# A helical minibinder against the regulatory protein zeste

A lone tyrosine on a loop marks one end of the site examined here on the regulatory protein zeste from Chrysomelidae, the leaf beetles. The rest is mostly helical, with hydrophobic side chains lying among glutamates and lysines. The target sequence, possibly a single domain of the protein, was: MEKRLKTHPSQWAIFLDFAEKNPQILTKKFDGVNGRKKYLELWEEITEVLNSMGYLNKSVDKWQKAVADWKSKVKPKAAELNRGVRQTGGGGPLPQLNENEMRLINILGRFVTGVQTNKELGL

The starting design, a 67-residue minibinder that met the site with two helices, was: EFFIEFLRFLIRFLQNILRALQRTGGSPEVIRPLRFLLHFLSSFLLRAIIYSRERRSRREKREKEAQ

The two are predicted to dock like this:
Amino acid sequence: MEKRLKTHPSQWAIFLDFAEKNPQILTKKFDGVNGRKKYLELWEEITEVLNSMGYLNKSVDKWQKAVADWKSKVKPKAAELNRGVRQTGGGGPLPQLNENEMRLINILGRFVTGVQTNKELGL
Amino acid sequence: EFFIEFLRFLIRFLQNILRALQRTGGSPEVIRPLRFLLHFLSSFLLRAIIYSRERRSRREKREKEAQ
Repeated sequence: MEKRLKTHPSQWAIFLDFAEKNPQILTKKFDGVNGRKKYLELWEEITEVLNSMGYLNKSVDKWQKAVADWKSKVKPKAAELNRGVRQTGGGGPLPQLNENEMRLINILGRFVTGVQTNKELGL
Repeated sequence: EFFIEFLRFLIRFLQNILRALQRTGGSPEVIRPLRFLLHFLSSFLLRAIIYSRERRSRREKREKEAQ
């Protein structure tokens, strides 16, 4: 598994820079008639930038899947950290979020509002 | 836009050099600065794209208000 090419931390940092300016890429909150079209344009733009960095290239749909997979791994990790229950390795330090993972959760928490409190990450 | 196309050209040129160096076992003293430069240019390309998007959004808002 570690022989497989995977997204470089610098690529995630660039993606997050874009997501901070365009949070709908993560929140999927569309407004207006052209909301879906704008969403696809965002993905086309960030895909070009991610592919320009000299690391692994992916198509738009593969980048979308990579981000969705990344969100699926980080959100439960953040929820476990927030609750302090069921910790890998016992009752010591909770799972650690690296800098990029913390940025992802902050963006999701800032722009995911509505039916739940900011104390919970939506689980 | 002219600046975005210039950045794309420059990035492609540097990517080709990086790939050639990697295939021939080039020195880390050359590869590391080249990767840093690619990262910098990619960040600059990102800023140019965001700026272009913001300019388009302001133009569309003005057109709506003129209706």

All structures and binding outcomes described here were predicted computationally, and none was measured. Each candidate was compared with its parent, the best design up to that point. Edits always refer to the binder.

## The hydrophobic face under helix 2

The first candidate, L38I, altered a helix 2 leucine that only grazed the target's Ser52, Met53 and Gly54. Computed binding went down, and no reliable pose emerged. Isoleucine branches close to the backbone, which may have suited this helical position less well.

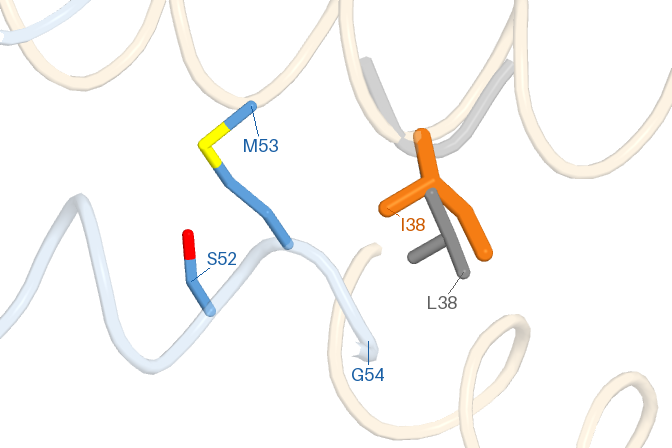
L38I is shown with target Ser52, Met53 and Gly54; in all close-ups the old side chain is gray, the new one orange and the target's residues blue. Here and below, any dashes link polar atoms that lie close in one sampled model; the discussion ignores those that don't recur across predictions.

L45F enlarged a helix 2 leucine that rested on the target's Val49. Computed binding was essentially unchanged. The ring kept Val49 and also reached target Glu48, so there appeared to be room for it but little reward.

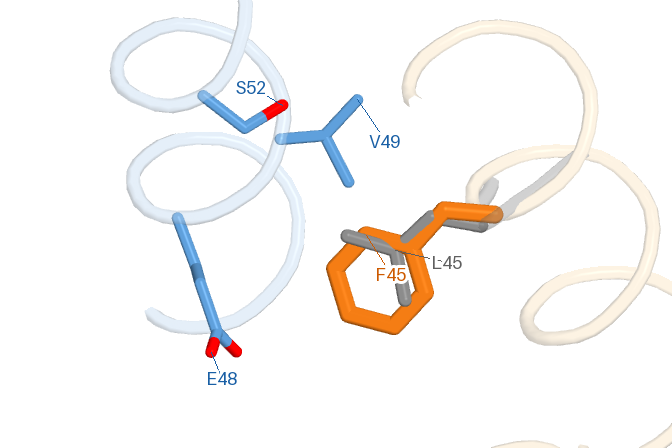
L45F is shown with target Glu48, Val49 and Ser52.

Farther along helix 2, I50M replaced an isoleucine lying against the target's Phe18 and Lys21. Computed binding held level. Methionine made the same contacts, suggesting that either hydrophobic shape could cover this patch.

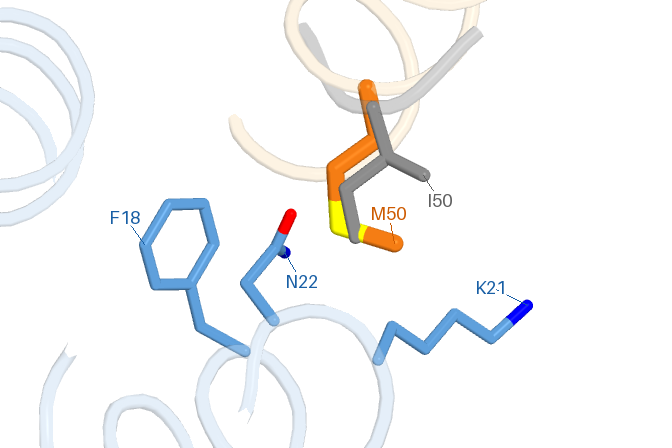
I50M is shown with target Phe18, Lys21 and Asn22.

H39F+S42A changed two helix 2 residues: His39 leaned on the target's Met53, and Ser42 hydrogen-bonded to target Ser52, including its backbone. The pair left computed binding about where it was. Phe39 touched target Ala13, Ile14 and Met53, while Ala42 only brushed Ile14, Val49 and Met53. Either the hydrogen bonds mattered little or the added packing offset their loss. The starting design remained the parent.

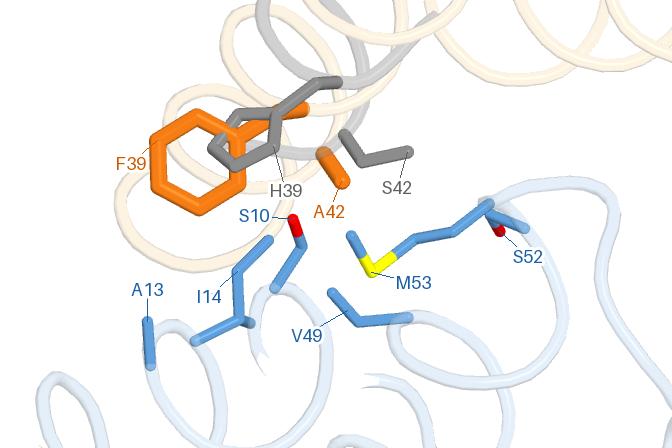
H39F+S42A is shown with target Ser10, Ala13, Ile14, Val49, Ser52 and Met53.

## Around target Ser52 and Glu48

On helix 1, I11L exchanged an isoleucine that sat against the target's Ser52. Computed binding went up, and this candidate became the parent. Leucine touched the same serine, so the contacts did not explain the gain, although its greater preference for helices may have contributed.

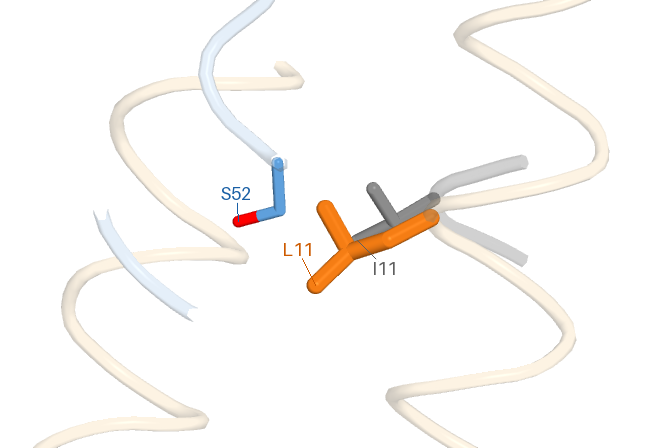
I11L is shown with target Ser52.

S42D put a carboxylate in place of the binder serine that hydrogen-bonded to target Ser52. Computed binding fell sharply, and the complex could not be modelled with confidence. A charge enclosed near the target's Val49 and Met53 would probably shed water without finding a partner.

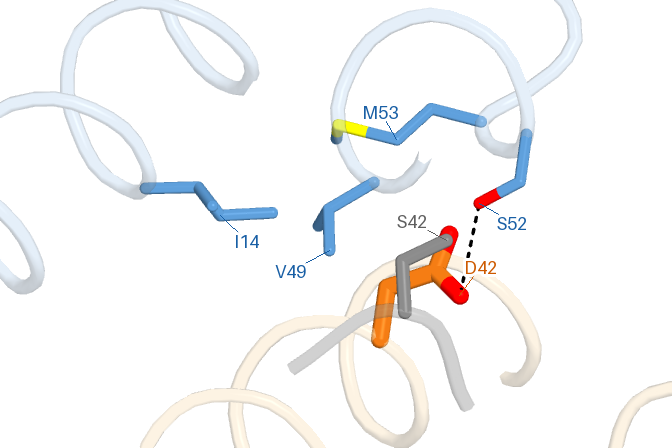
S42D is shown with target Ile14, Val49, Ser52 and Met53.

Arg8, on binder helix 1, lay along the target's Glu48 and formed a salt bridge with it. With R8H, computed binding went down. Histidine still touched and hydrogen-bonded to Glu48, and binder Arg53 gained packing on target Glu45, but the bridge was gone. A short, mostly neutral ring seemed a weak substitute for a long cation.

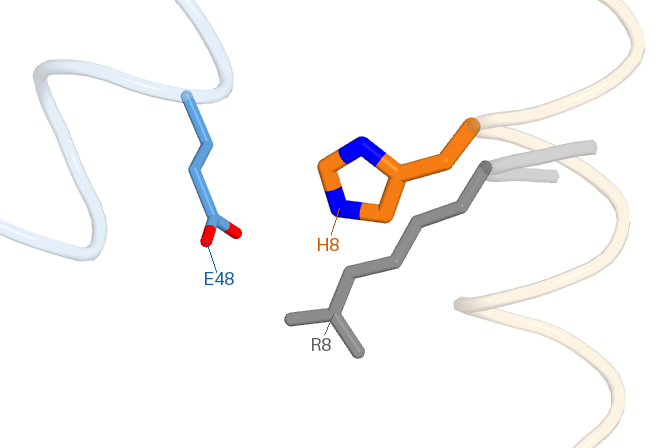
R8H is shown with target Glu48.

## The loop and the helical surface beside it

R35F+L46W introduced two aromatics into helix 2. Arg35 had hydrogen-bonded to the backbone of target Gly54 and leaned on Tyr55, while Leu46 had nestled among target Ile14, Phe18 and Val49. Computed binding dropped steeply, with no dependable pose. Tryptophan may have overfilled that hydrophobic hollow, but the two edits were not separated.

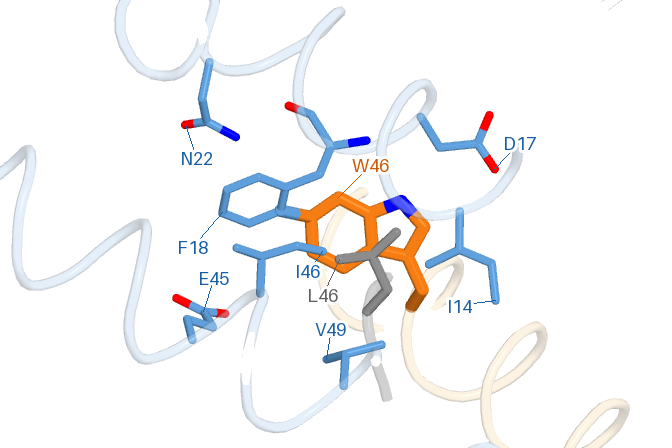
L46W is shown with target Ile14, Asp17, Phe18, Asn22, Glu45, Ile46 and Val49.

L38F enlarged binder Leu38, which in this parent rested on the target's Met53. Computed binding declined. The ring reached both Met53 and Gly54, but binder Gln15 lost its packing on target Ser52. The extra bulk may have disturbed the seating of helix 1. As with L38I, leucine appeared the better shape.

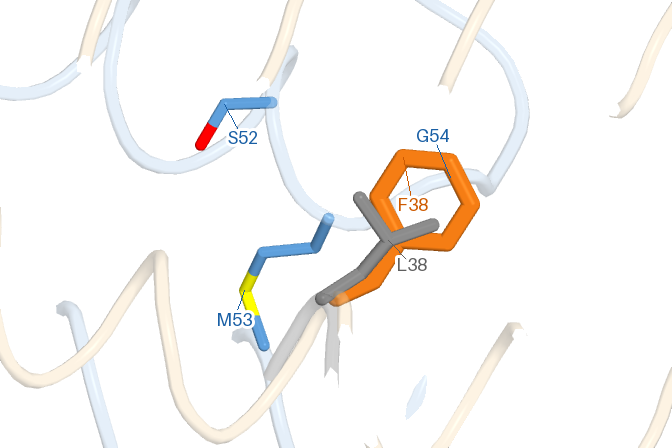
L38F is shown with target Ser52, Met53 and Gly54.

R53F replaced a helix 2 arginine that touched the target's Leu42 and formed a salt bridge with its Glu45. Computed binding went down. Phenylalanine covered target Glu41, Leu42 and Glu45, and binder Arg8 and Arg56 picked up bridges to Glu45 and Glu41, respectively. Binder Ser42, however, lost its bond to the target's Ser52 backbone. This acidic patch probably favored a cation over a nonpolar ring.

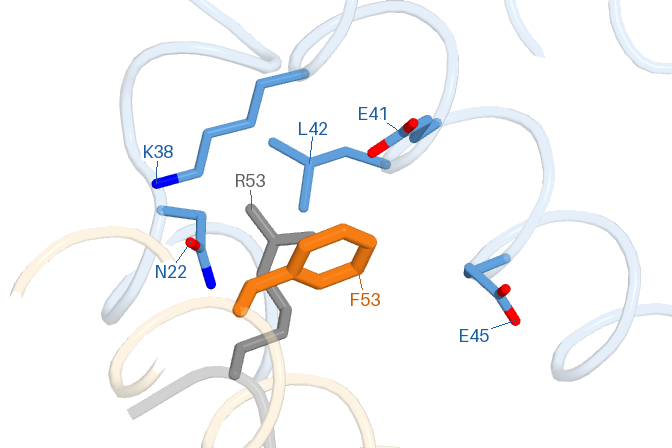
R53F is shown with target Asn22, Lys38, Glu41, Leu42 and Glu45.

R8E+L45I reversed the binder charge paired with target Glu48 and reshaped the leucine on target Val49. A large fall in computed binding followed, and no trustworthy pose was found. Repulsion between the glutamates was a plausible cause, though the isoleucine could also have contributed.

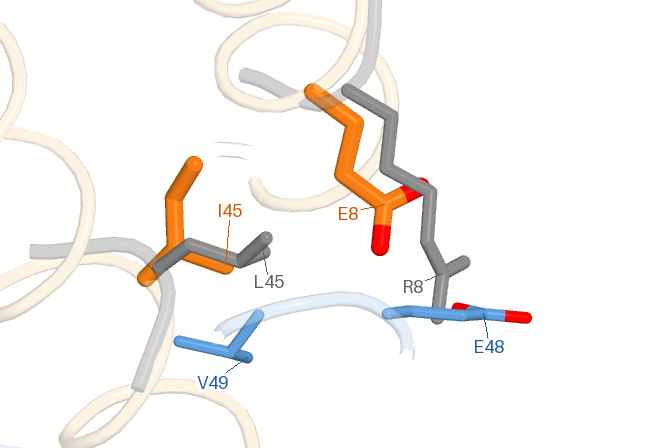
R8E+L45I is shown with target Glu48 and Val49.

R8A+L38A shortened the binder side chains that met target Glu48 and Met53. Computed binding again went far down, leaving the pose uncertain. Alanines could supply neither the salt bridge nor the leucine's hydrophobic cover, and either loss might have dominated.

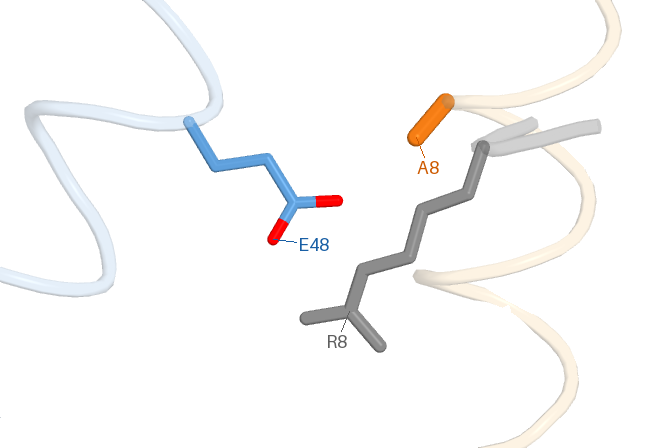
R8A is shown with target Glu48.

R35Y+L45F changed the binder arginine beside target Gly54 and Tyr55, together with the leucine on target Val49. Computed binding rose, and both edits passed into the new parent. Tyr35 kept the hydrogen bond to the Gly54 backbone and lay against both Gly54 and Tyr55. Phe45 covered target Glu48 and Val49, while binder Leu46 lost touch with target Ile14. Because L45F alone had been neutral, tyrosine's combination of ring and hydrogen-bond donor was the likelier source of the gain, although that comparison involved an earlier parent.

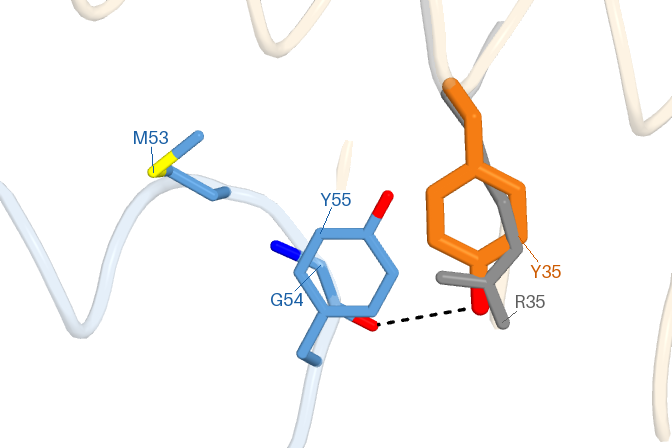
R35Y is shown with target Met53, Gly54 and Tyr55.

R19W+S42R altered a helix 1 arginine that scarcely reached the target's Asn57, and the helix 2 serine bonded to target Ser52. Computed binding went down heavily, with no convincing pose. As with S42D, a larger, charged residue at binder position 42 may have been hard to bury, but an effect of the tryptophan could not be excluded.

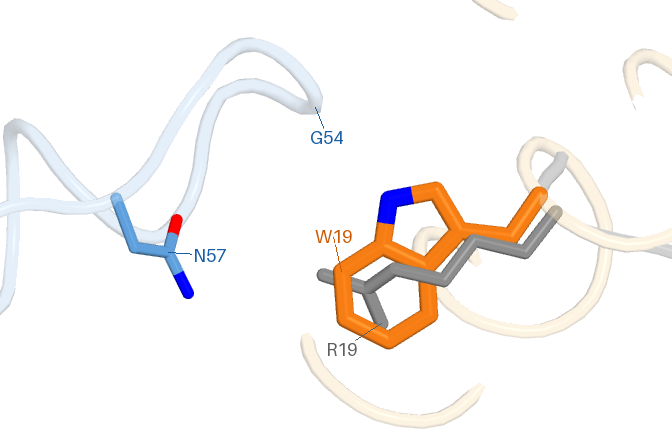
R19W is shown with target Gly54 and Asn57, with the variant laid onto the earlier design's pose.

H39F was then made alone, at a binder histidine that now contacted target Ser10, Ile14 and Met53. Computed binding showed no real change, and the edit was not kept. Phenylalanine met the same residues, so greater hydrophobicity apparently added little.

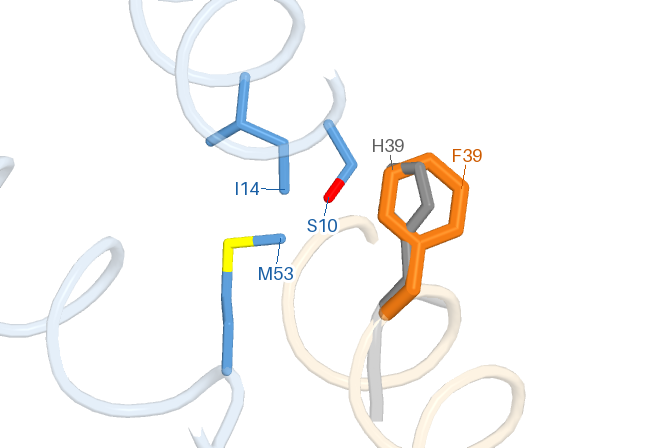
H39F is shown with target Ser10, Ile14 and Met53.

## The charged patch and the hydrophobic center

S42A+S57E removed the binder hydroxyl bonded to target Ser52 and changed a serine late in helix 2 that had no stable target contact. Computed binding went up substantially, making this candidate the parent. Ala42 settled against target Met53, and Glu57 formed a salt bridge with target Lys38. Binder Arg56 also bridged to target Glu41, on which binder Arg53 now packed. Like charges came close as well, binder Glu57 to target Glu41 and binder Arg53 to target Lys38. The new bridges and a small nonpolar residue at the center may both have helped, since neither edit was tested alone.

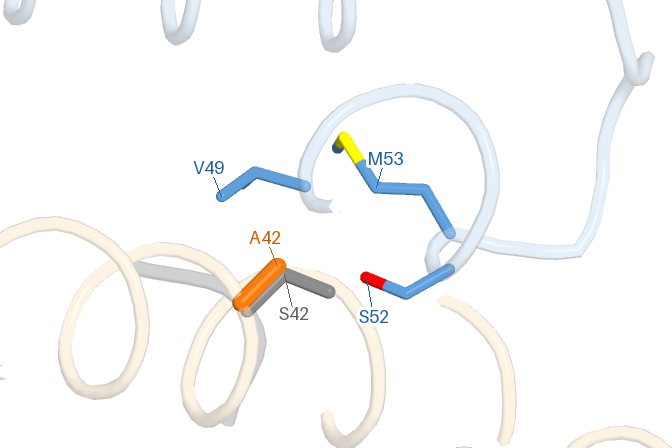
S42A is shown with target Val49, Ser52 and Met53.

R56A truncated the helix 2 arginine bridged to the target's Glu41. Computed binding plunged. Alanine made no lasting contact, and binder Arg53 shifted its packing from target Glu41 and Glu45 to Leu42. Binder Glu57 was no longer close to Glu41, but that relief did not compensate. Arg56 therefore seemed to anchor this group of charges.

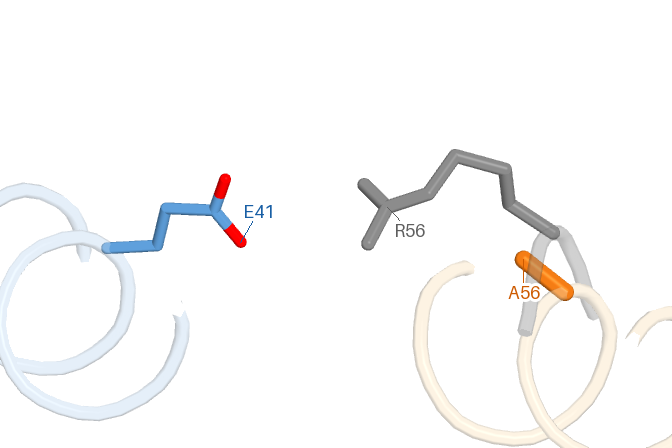
R56A is shown with target Glu41.

Q22L+L46F changed a helix 1 glutamine without a persistent target contact, and the helix 2 leucine then seated on target Asp17, Phe18 and Val49. Computed binding went far down, and no pose was well supported. Together with the L46W candidate, this suggested too little room for an aromatic at binder position 46, although both carried a second edit.

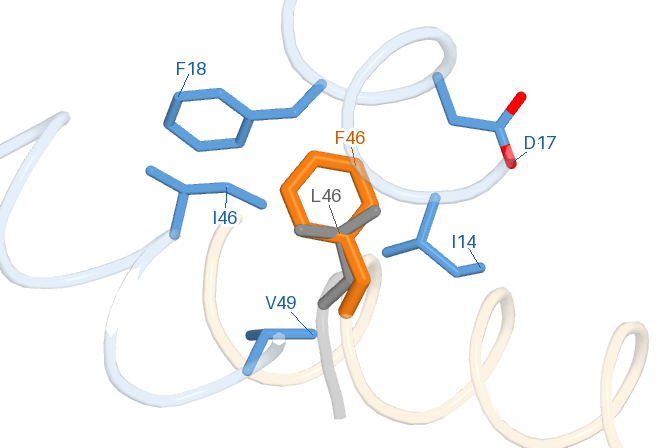
L46F is shown with target Ile14, Asp17, Phe18, Ile46 and Val49.

H39F was applied to the current parent, whose His39 still touched target Ser10, Ile14 and Met53. This time computed binding decreased. Phenylalanine had the same partners, so the contacts did not account for the difference from its earlier neutral showing.

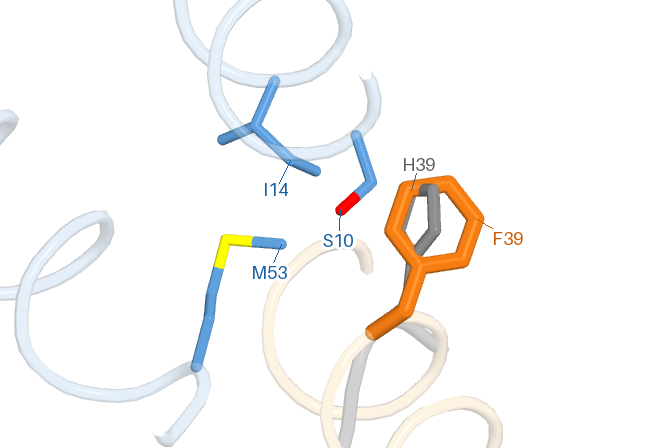
H39F is shown with target Ser10, Ile14 and Met53.

## The assembled interface

The best design overall was the S42A+S57E candidate, which carried I11L+R35Y+S42A+L45F+S57E relative to the start. Its computed binding was far above that of the starting design, and its interface was predicted with confidence. Its sequence was: EFFIEFLRFLLRFLQNILRALQRTGGSPEVIRPLYFLLHFLASFFLRAIIYSRERRERREKREKEAQ

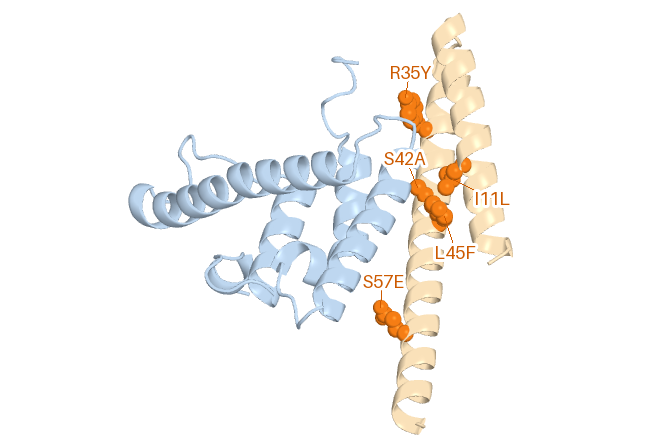
The whole final complex is shown with the target in pale blue, the binder in pale orange and the side chains that differ from the start as orange spheres.

## What the target favored

The predictions favored a closely fitted hydrophobic center. On the binder, this meant leucine at 38 and a small, uncharged residue at 42, both against target Met53, with leucine at 46 on target Phe18 and Val49. Leucine was preferred at binder position 11, beside target Ser52, and tyrosine at 35 suited the target's Gly54 and Tyr55. The binder tolerated leucine or phenylalanine at 45 and isoleucine or methionine at 50.

Around that center, the predictions favored complementary charges: binder arginines at 8, 53 and 56 facing target Glu48, Glu45 and Glu41, and probably a glutamate at 57 facing target Lys38. They argued against removing those arginines, reshaping binder Leu38 or placing a charge at binder position 42. Aromatics at 46 also looked unfavorable, though only in paired edits, and phenylalanine at 39 offered no advantage over histidine.